Scientist: The target is a galactosyl transferase GMA12/MNN10 family protein from Lasiodiplodia.

Target sequence: MRKPKKDRLHWLLWVDRDTIVLNPCVPVQAFLPPEEETDVHMIVTKDWNGLNNGVFLVRVNQWSIELFSNILGFRYYRPDVELRFTEQSAMEKLLDEDKFKSNTVYVPQRWFNAYQGHQDETLQPHQTRRGDFLVHFAGVGERSKQMEYWLDIAERHAPDWMLEFWRTGYPAEIEEFWTRYANEE

Starting minibinder: MSEKEIILKRDSVYLLPVGNYFILYDPEKDVVLMLFSGKPDPDDSLAIAFTFDKDGNLKLKAYER

The predicted pose of the binder on its target:
């Protein structure tokens, strides 16, 4: 007997236009919290400026409807608050409020919001590398030119870039992260 | 691995099923949304890669195991 459809929770991946999937072998479901973490509703990343909402995961439920409704109305309800990065700043402030904070988890940027790096140099933790899921071009100059380089990589399907998921570093990193998260309650 | 390509016009909003995903493309918001079940499926792989062509249309590539 199959479960009713309402018992199969849905997630949404938000992806800004300036993103290229590099390794299609990485299933998006791999980044989700374990099923027992029912209180986790949103998975986001940050960079040196704070929240980057160019790529994130969120449950489709009343909690997320309220969050996005509050983001849209933020300027109306909080006209006194400075929003350096507009709706991204509003989202960052809302995720820091008690109503939303306990259901939000910041994960390593390299999971699904990695930035570019010169592959012949030492890569920083936020920079994409061979086998990684994607690259996001947040706030870069000459974006079209930079994306052409990475698009060529994505379209070649070389085995060190389009790497089978179990050969990437993700399974161990993800398991370690959620195990630590659960232990720190 | 086989590959299929889908072109979504820049001037239109799309909602379409691809593999285990429902894909919404909204060119006015510059965003792609992927709705999917939260339960892992051992047969799932990422079926979707995307880029933009010279005319600004969204090019989706769907991959099969």
């Amino acid at each position: 007997m199959r479960k009713p459809k309402k018992d199969r929770l849905h997630w949404l991946l938000w992806v800004d236009r300036d993103t290229i999937v590099l390794n299609p072998c990485v299933p998006v479901q791999a980044f989700l919290p374990p099923e027992e973490e029912t209180d986790v509703h949103m998975i986001v990343t940050k960079d040196w400026n704070g929240l980057n909402n160019g790529v994130f995961l969120v449950r489709v439920n009343q909690w997320s409807i309220e969050l996005f409704s509050n983001i849209l109305g933020f300027r109306y309800y909080r006209p006194d608050v400075e929003l350096r990065f507009t709706e991204q700043s509003a989202m960052e402030k809302l995720l820091d409020e008690d109503k939303f904070k306990s259901n939000t988890v910041y994960v390593p940027q390299r999971w699904f919001n990695a930035y570019q790096g010169h592959q012949d140099e030492t890569l920083q933790p936020h920079q994409t590398r061979r086998g990684d899921f994607l690259v996001h071009f947040a706030g870069v100059g000459e974006r079209s030119k930079q994306m052409e380089y990475w698009l060529d990589i994505a379209e070649r399907h070389a085995p060190d870039w389009m790497l089978e998921f179990w050969r990437t570093g993700y399974p161990a990193e993800i398991e370690e992260f959620w195990t630590r998260y659960a232990n720190e309650e | 691995m086989s590959e299929k390509e889908i072109i979504l016009k820049r001037d239109s909003v799309y909602l379409l099923p691809v593999g285990n995903y429902f894909i919404l493309y909204d060119p006015e918001k510059d965003v792609v949304l992927m709705l999917f079940s939260g339960k892992p499926d051992p047969d799932d792989s990422l079926a979707i890669a995307f880029t933009f062509d010279k005319d600004g249309n969204l090019k989706l590539k769907a991959y099969e195991r």

All structures and outcomes here are computed predictions, not laboratory measurements. What does M34V do in the first round?

Colleague: It makes essentially no difference in silico, so the starting design remains the running best. On the binder's fourth strand, valine keeps methionine's backbone hydrogen bonding and side-chain contact with target Leu13. Either hydrophobic residue seems adequate.

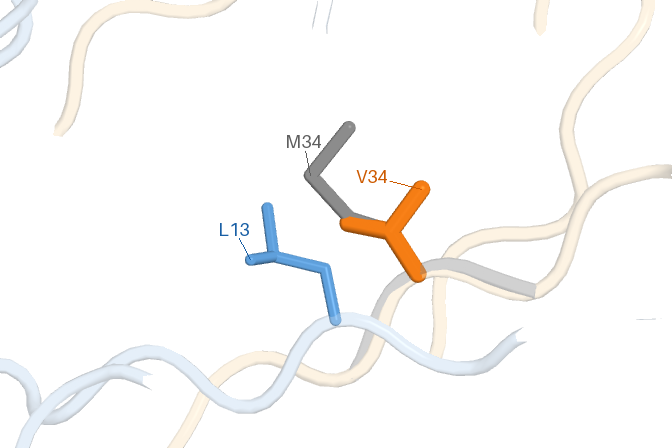
M34V beside target Leu13, with the old side chain gray, the new one orange and target residues blue. Dashes in these pictures mark polar contacts in a single prediction; a bond that most other predictions lack is treated as absent in the text.

Scientist: What about Y21W, P40Q, L46N and F52I together?

Colleague: They underperform in silico, and the binder cannot be placed reliably. Before, its Tyr21 hydrogen-bonds to target Gln29 and its Phe52 rests against target Arg17, while loop residues Pro40 and Leu46 make little or no contact. Losing the tyrosine hydroxyl or phenylalanine ring could matter, but no mutation is isolated.

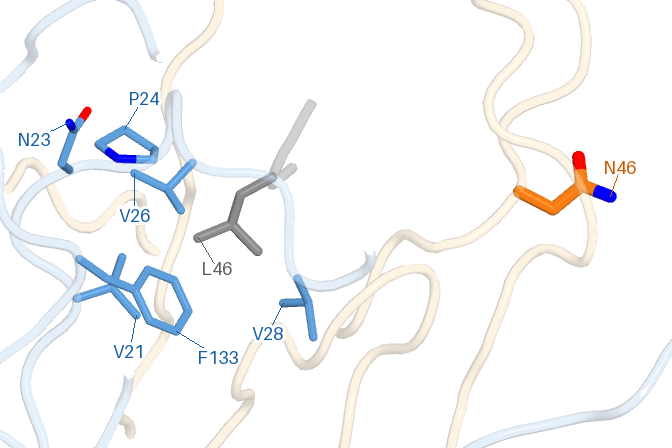
L46N overlaid on the earlier pose, near target Val21, Pro24 and Val28.

Scientist: And K39H, D44E, F52I and K61M?

Colleague: This set is computed to be unfavorable, again with an uncertain placement. Originally, binder Lys39 touches target Glu35, binder Asp44 hydrogen-bonds to target Gln29, and binder Lys61 forms a salt bridge with target Glu155, which methionine cannot make. F52I recurs from the previous round, making it a suspect without establishing blame.

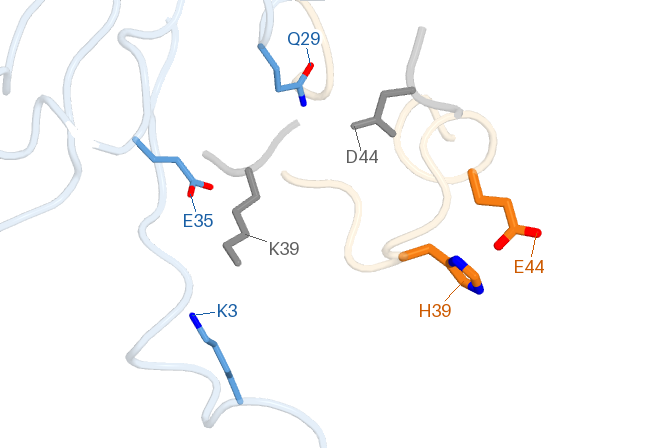
K39H and D44E overlaid on the earlier pose, with target Gln29 and Glu35.

Scientist: How does L33M fare?

Colleague: It outperforms the starting design in silico and becomes the running best. This residue on the binder's fourth strand lies against target Leu12 and Trp14 both before and after. Flexible methionine may fit that hydrophobic surface more closely than branched leucine, though the contacts alone don't explain the gain.

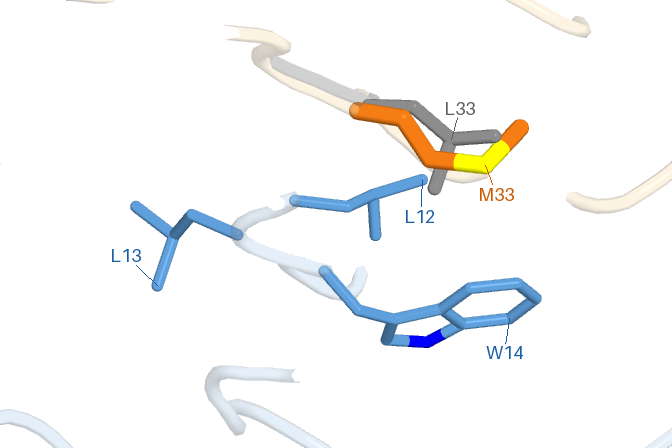
L33M with target Leu12, Leu13 and Trp14.

Scientist: What happens with P42F and T51N?

Colleague: The modelled interface improves greatly, and both carry forward. In a binder loop, Pro42 has no lasting contact, whereas Phe42 reaches target Pro27, Gln29, Ala30 and Phe165. On the binder's fifth strand, Asn51 keeps threonine's contact with target Leu151, adds Ile20 and Val21, and hydrogen-bonds to the Val21 backbone. Binder Ile48 also gains backbone bonding with target Pro24, while binder Ala47 loses touch with that proline. Burying an aromatic ring and satisfying a backbone polar group could each help, so the credit stays shared.

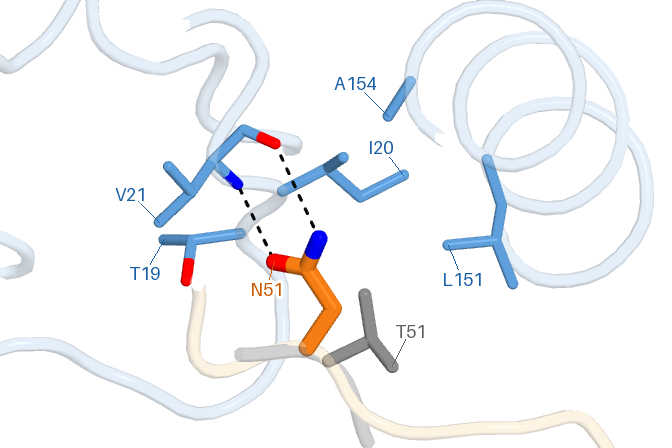
T51N among target Ile20, Val21 and Leu151.

Scientist: What is the prediction for F50L?

Colleague: It is expected to reduce affinity, so Phe50 stays. On the binder's fifth strand, that ring covers target Val15 and Val21, while leucine only grazes Thr19 and Val21. Binder Ala47 regains target Pro24, but Ile48 loses its backbone bond there and Asn51 loses its packing against target Val21. Leucine may fill the space too poorly to hold this stretch in place.

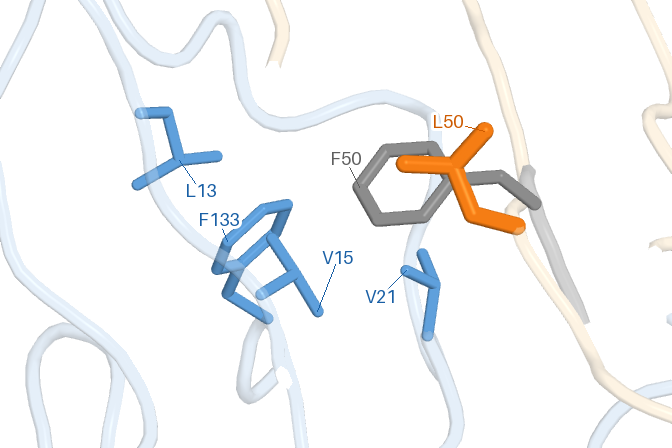
F50L with target Leu13, Val15, Val21 and Phe133.

Scientist: And next door, A49S?

Colleague: The modelled interface is about as good as before, and the running best stands. Binder residue 49 touches target Val21 as either alanine or serine, and binder Ala47 picks up target Pro24. The added hydroxyl appears tolerated without offering a benefit.

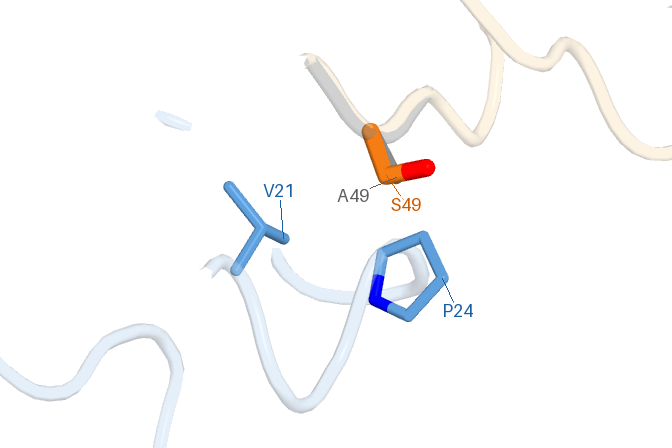
A49S beside target Val21 and Pro24.

Scientist: How about N51P?

Colleague: That is computed to be strongly unfavorable and is dropped. Proline keeps target Leu151 but loses Ile20, Val21 and the hydrogen bond. The binder's Ile48 backbone bond and Tyr21 packing also go, despite new contacts along its fourth strand. Proline has neither asparagine's side-chain amide nor a backbone NH, so it probably both removes a polar anchor and distorts the fifth strand.

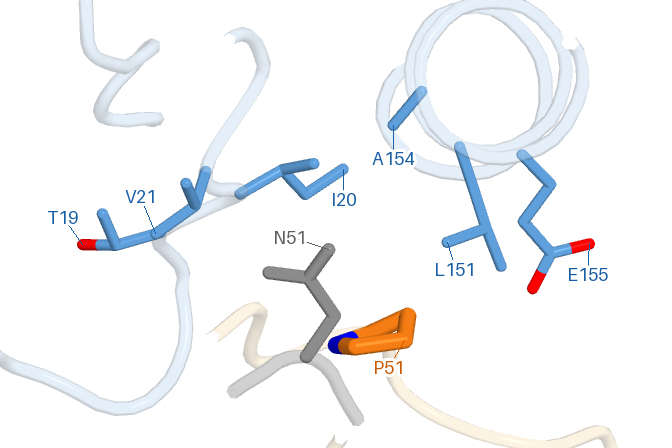
N51P with target Ile20, Val21 and Leu151.

Scientist: The next round combines E3I, M34L, P40K and S45V. What comes of it?

Colleague: The combination is expected to enhance affinity and becomes the running best. Binder residue 3 still only brushes target His157, and Leu34 preserves the contacts with target Leu13. The binder's loop changes more. Lys40 meets target Ala30 and hydrogen-bonds to the Leu32 backbone, where proline hardly engages. Val45 trades serine's hydrogen bond to target Gln29 for packing against Pro27 and Gln29. Elsewhere, binder Arg65 gains a salt bridge with target Glu164. A better seated loop is plausible, but no mutation can take sole credit.

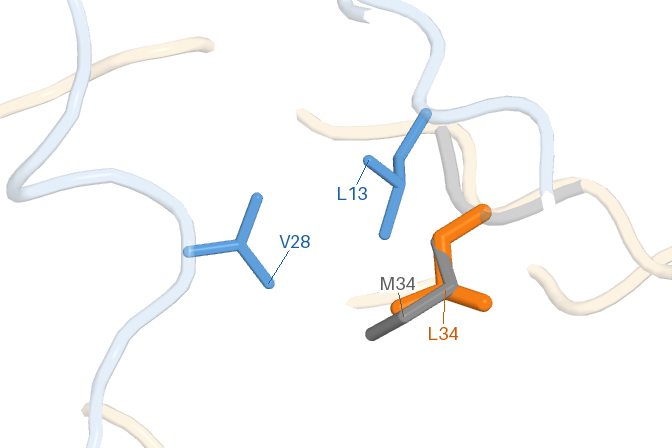
M34L with target Leu13 and Val28.

Scientist: What does F50H do on that background?

Colleague: It underperforms badly in silico and is set aside. Binder Phe50 sits against target Val15 and Val21, but with histidine the complex has no dependable arrangement. A more polar ring may be a poor match for those valines, at least in this sequence.

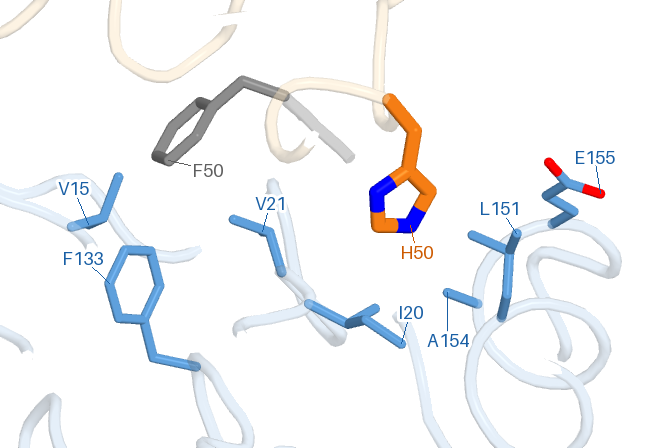
F50H near target Val15, Val21 and Phe133.

Scientist: And F22L together with F50H?

Colleague: The modelled interface deteriorates sharply, leaving the running best unchanged. On the binder's third strand, Leu22 touches target Leu9 just as phenylalanine does. Binder His50 keeps target Val15 but loses Val21, and the binder's packing around target Gln29 and Ala30 thins out. F50H alone does similar harm, so F22L need not be responsible.

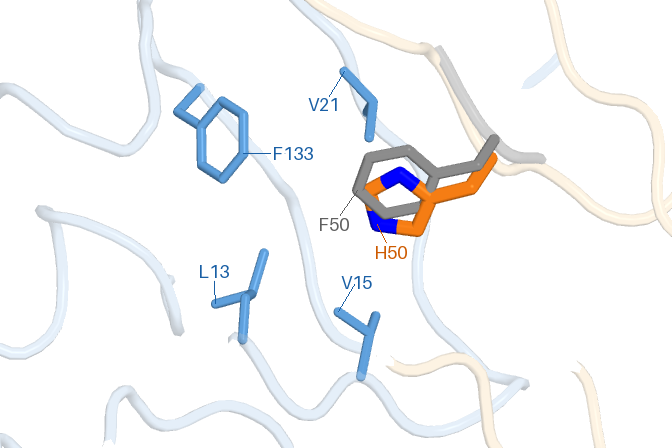
F50H with target Leu13, Val15 and Val21.

Scientist: What about D30W, L35Y, S37W and D53V?

Colleague: Predicted affinity falls steeply, and no trustworthy placement emerges. In the running best, Asp30 makes backbone bonds and a salt bridge with target Arg17, and Leu35 lies against target Leu9 and Leu12. Binder Ser37 and Asp53 only skim the target. Lost charge pairing or crowding by the bulky rings could explain this, but the effects can't be separated.

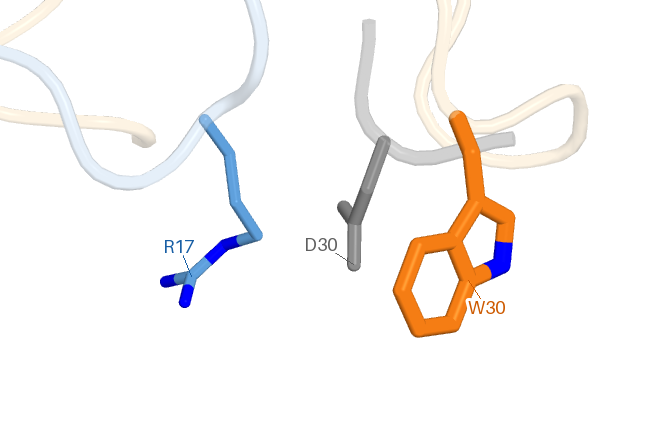
D30W overlaid on the earlier pose, beside target Arg17.

Scientist: How do L35V, F36I, K40T and K61Q compare?

Colleague: They are computed to be highly unfavorable, so none is kept. Binder Val35 loses target Leu9 and Leu12. Binder Ile36 retains target Trp11, Val28 and Gln29, but loses phenylalanine's reach to Leu12, Leu32 and Leu57 and its backbone bond with His10. Binder Thr40 disengages, and Gln61 gives up the salt bridge to target Glu155. Shorter side chains and the missing charge probably weaken several areas at once.

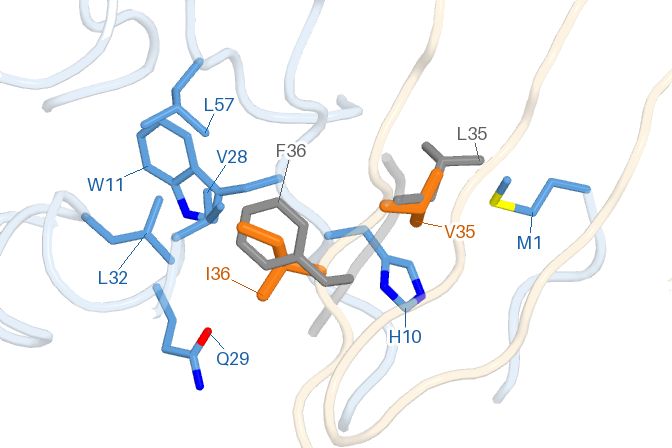
F36I and L35V with target His10, Trp11, Val28, Leu32 and Leu57.

Scientist: What does S37D change?

Colleague: It is computed to be roughly neutral and isn't adopted. In this binder loop, serine lightly brushes target Lys6 and Arg8 through Trp11, while aspartate brushes only Leu9. Binder Lys40 also loses target Ala30. Despite the basic target residues nearby, the new negative charge finds no salt bridge.

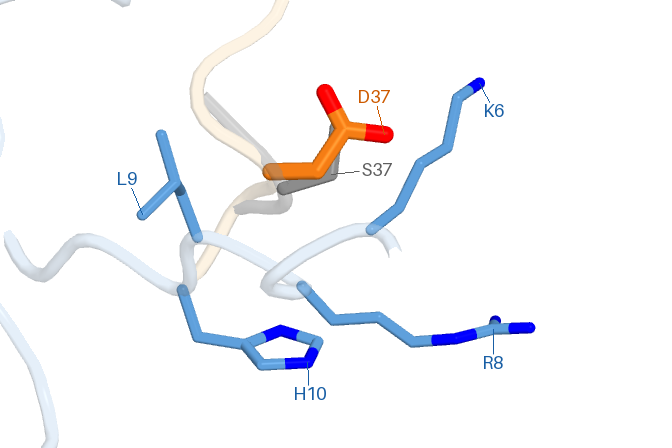
S37D near target Lys6, Arg8, Leu9 and His10.

Scientist: And A47L paired with F50H?

Colleague: The pair performs about level with the running best in silico and doesn't replace it. Binder residue 47 shifts its contact from target Pro24 to Cys25, and His50 now touches both target Val15 and Val21, although some packing around target Pro27, Gln29 and Ala30 is lost. Since F50H alone fares so poorly, Leu47 appears to compensate, perhaps by adjusting how the fifth strand sits. Histidine's cost evidently depends on its surroundings.

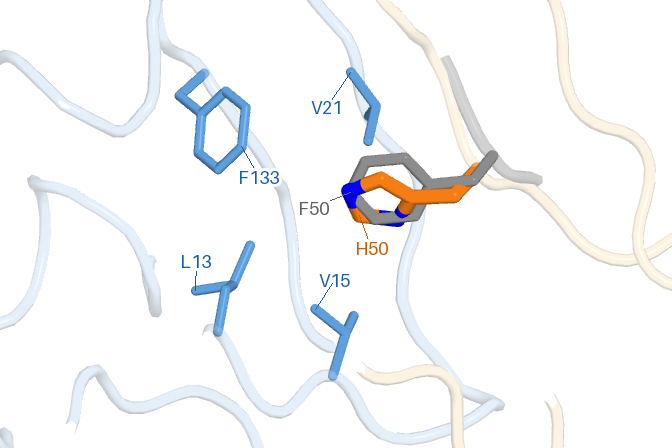
F50H with target Val15, Val21 and Phe133.

Scientist: What is expected from D30N and L34A?

Colleague: A large reduction in modelled affinity, with the binder's position unresolved, so both are discarded. Asparagine lacks the charge that pairs binder Asp30 with target Arg17, and alanine offers target Leu13 much less surface than binder Leu34 does. Either could loosen the fourth strand.

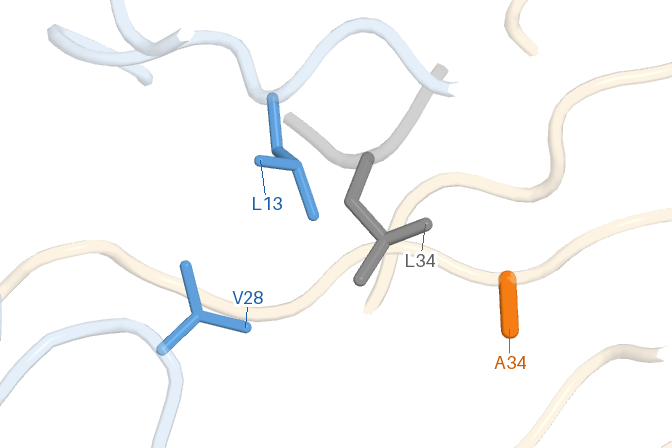
L34A overlaid on the earlier pose, with target Leu13 and Val28.

Scientist: How does L35M do?

Colleague: Expected affinity is essentially unchanged, and leucine stays. Binder Met35 keeps contact with target Leu12 but lets go of Leu9. Another sizeable hydrophobic side chain seems sufficient on this part of the strand.

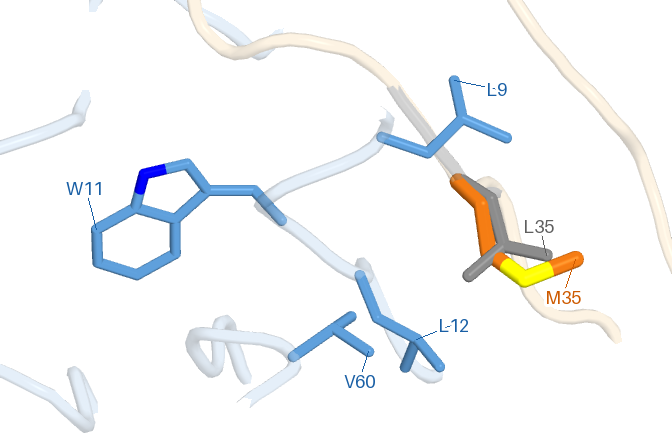
L35M with target Leu9, Trp11 and Leu12.

Scientist: And M33L, L34M, S37E and N51S?

Colleague: Together they underperform severely in silico, giving no reliable placement. M33L and L34M restore the starting residues facing target Leu12, Trp14 and Leu13, while S37E adds charge to a lightly engaged binder loop. Serine may be too short to reproduce binder Asn51's bond to the target Val21 backbone, but the cause isn't isolated.

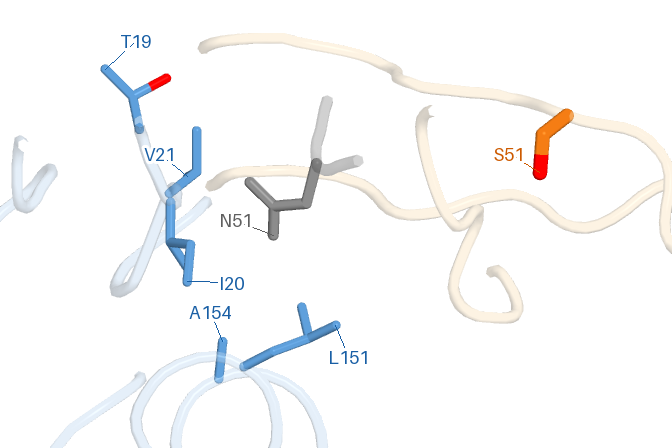
N51S overlaid on the earlier pose, with target Ile20, Val21 and Leu151.

Scientist: Which design comes out best overall?

Colleague: The one carrying E3I, L33M, M34L, P40K, P42F, S45V and T51N. It far outperforms the start in silico, and its interface is predicted with confidence.

Final sequence: MSIKEIILKRDSVYLLPVGNYFILYDPEKDVVMLLFSGKKDFDDVLAIAFNFDKDGNLKLKAYER

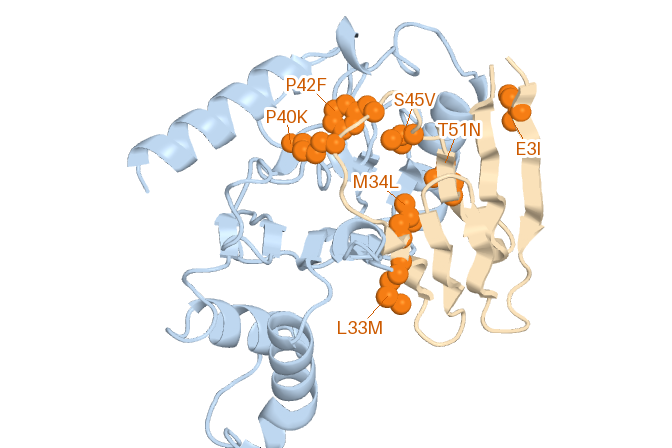
The final complex, with the target pale blue, the binder pale orange and side chains that differ from the start as orange spheres.

Scientist: So what does this target want from a binder?

Colleague: The predictions favor a strand, binder residues 30 to 36, that pairs backbone to backbone with the target from His10 to Arg17. Along it, they favor aspartate at 30 opposite target Arg17, methionine at 33, leucine, methionine or valine at 34, leucine or methionine at 35, and phenylalanine at 36 reaching toward target Leu32 and Leu57. On the neighboring strand, they favor Phe50 over the target's valines and Asn51 bonding to the target's Val21 backbone.

The best modelled binder also places Lys40, Phe42 and Val45 around the target's Pro27 to Leu32 stretch, and sets Lys59, Lys61 and Arg65 against target Glu155 and Glu164. Support for these residues, and for Asp30 and Phe36, comes from contacts and grouped mutations, so it is less certain.

The predictions argue against proline at binder position 51, and against leucine or uncompensated histidine at 50. More tentatively, they discourage removing the salt bridges or shrinking the fourth strand's hydrophobic side chains several at a time.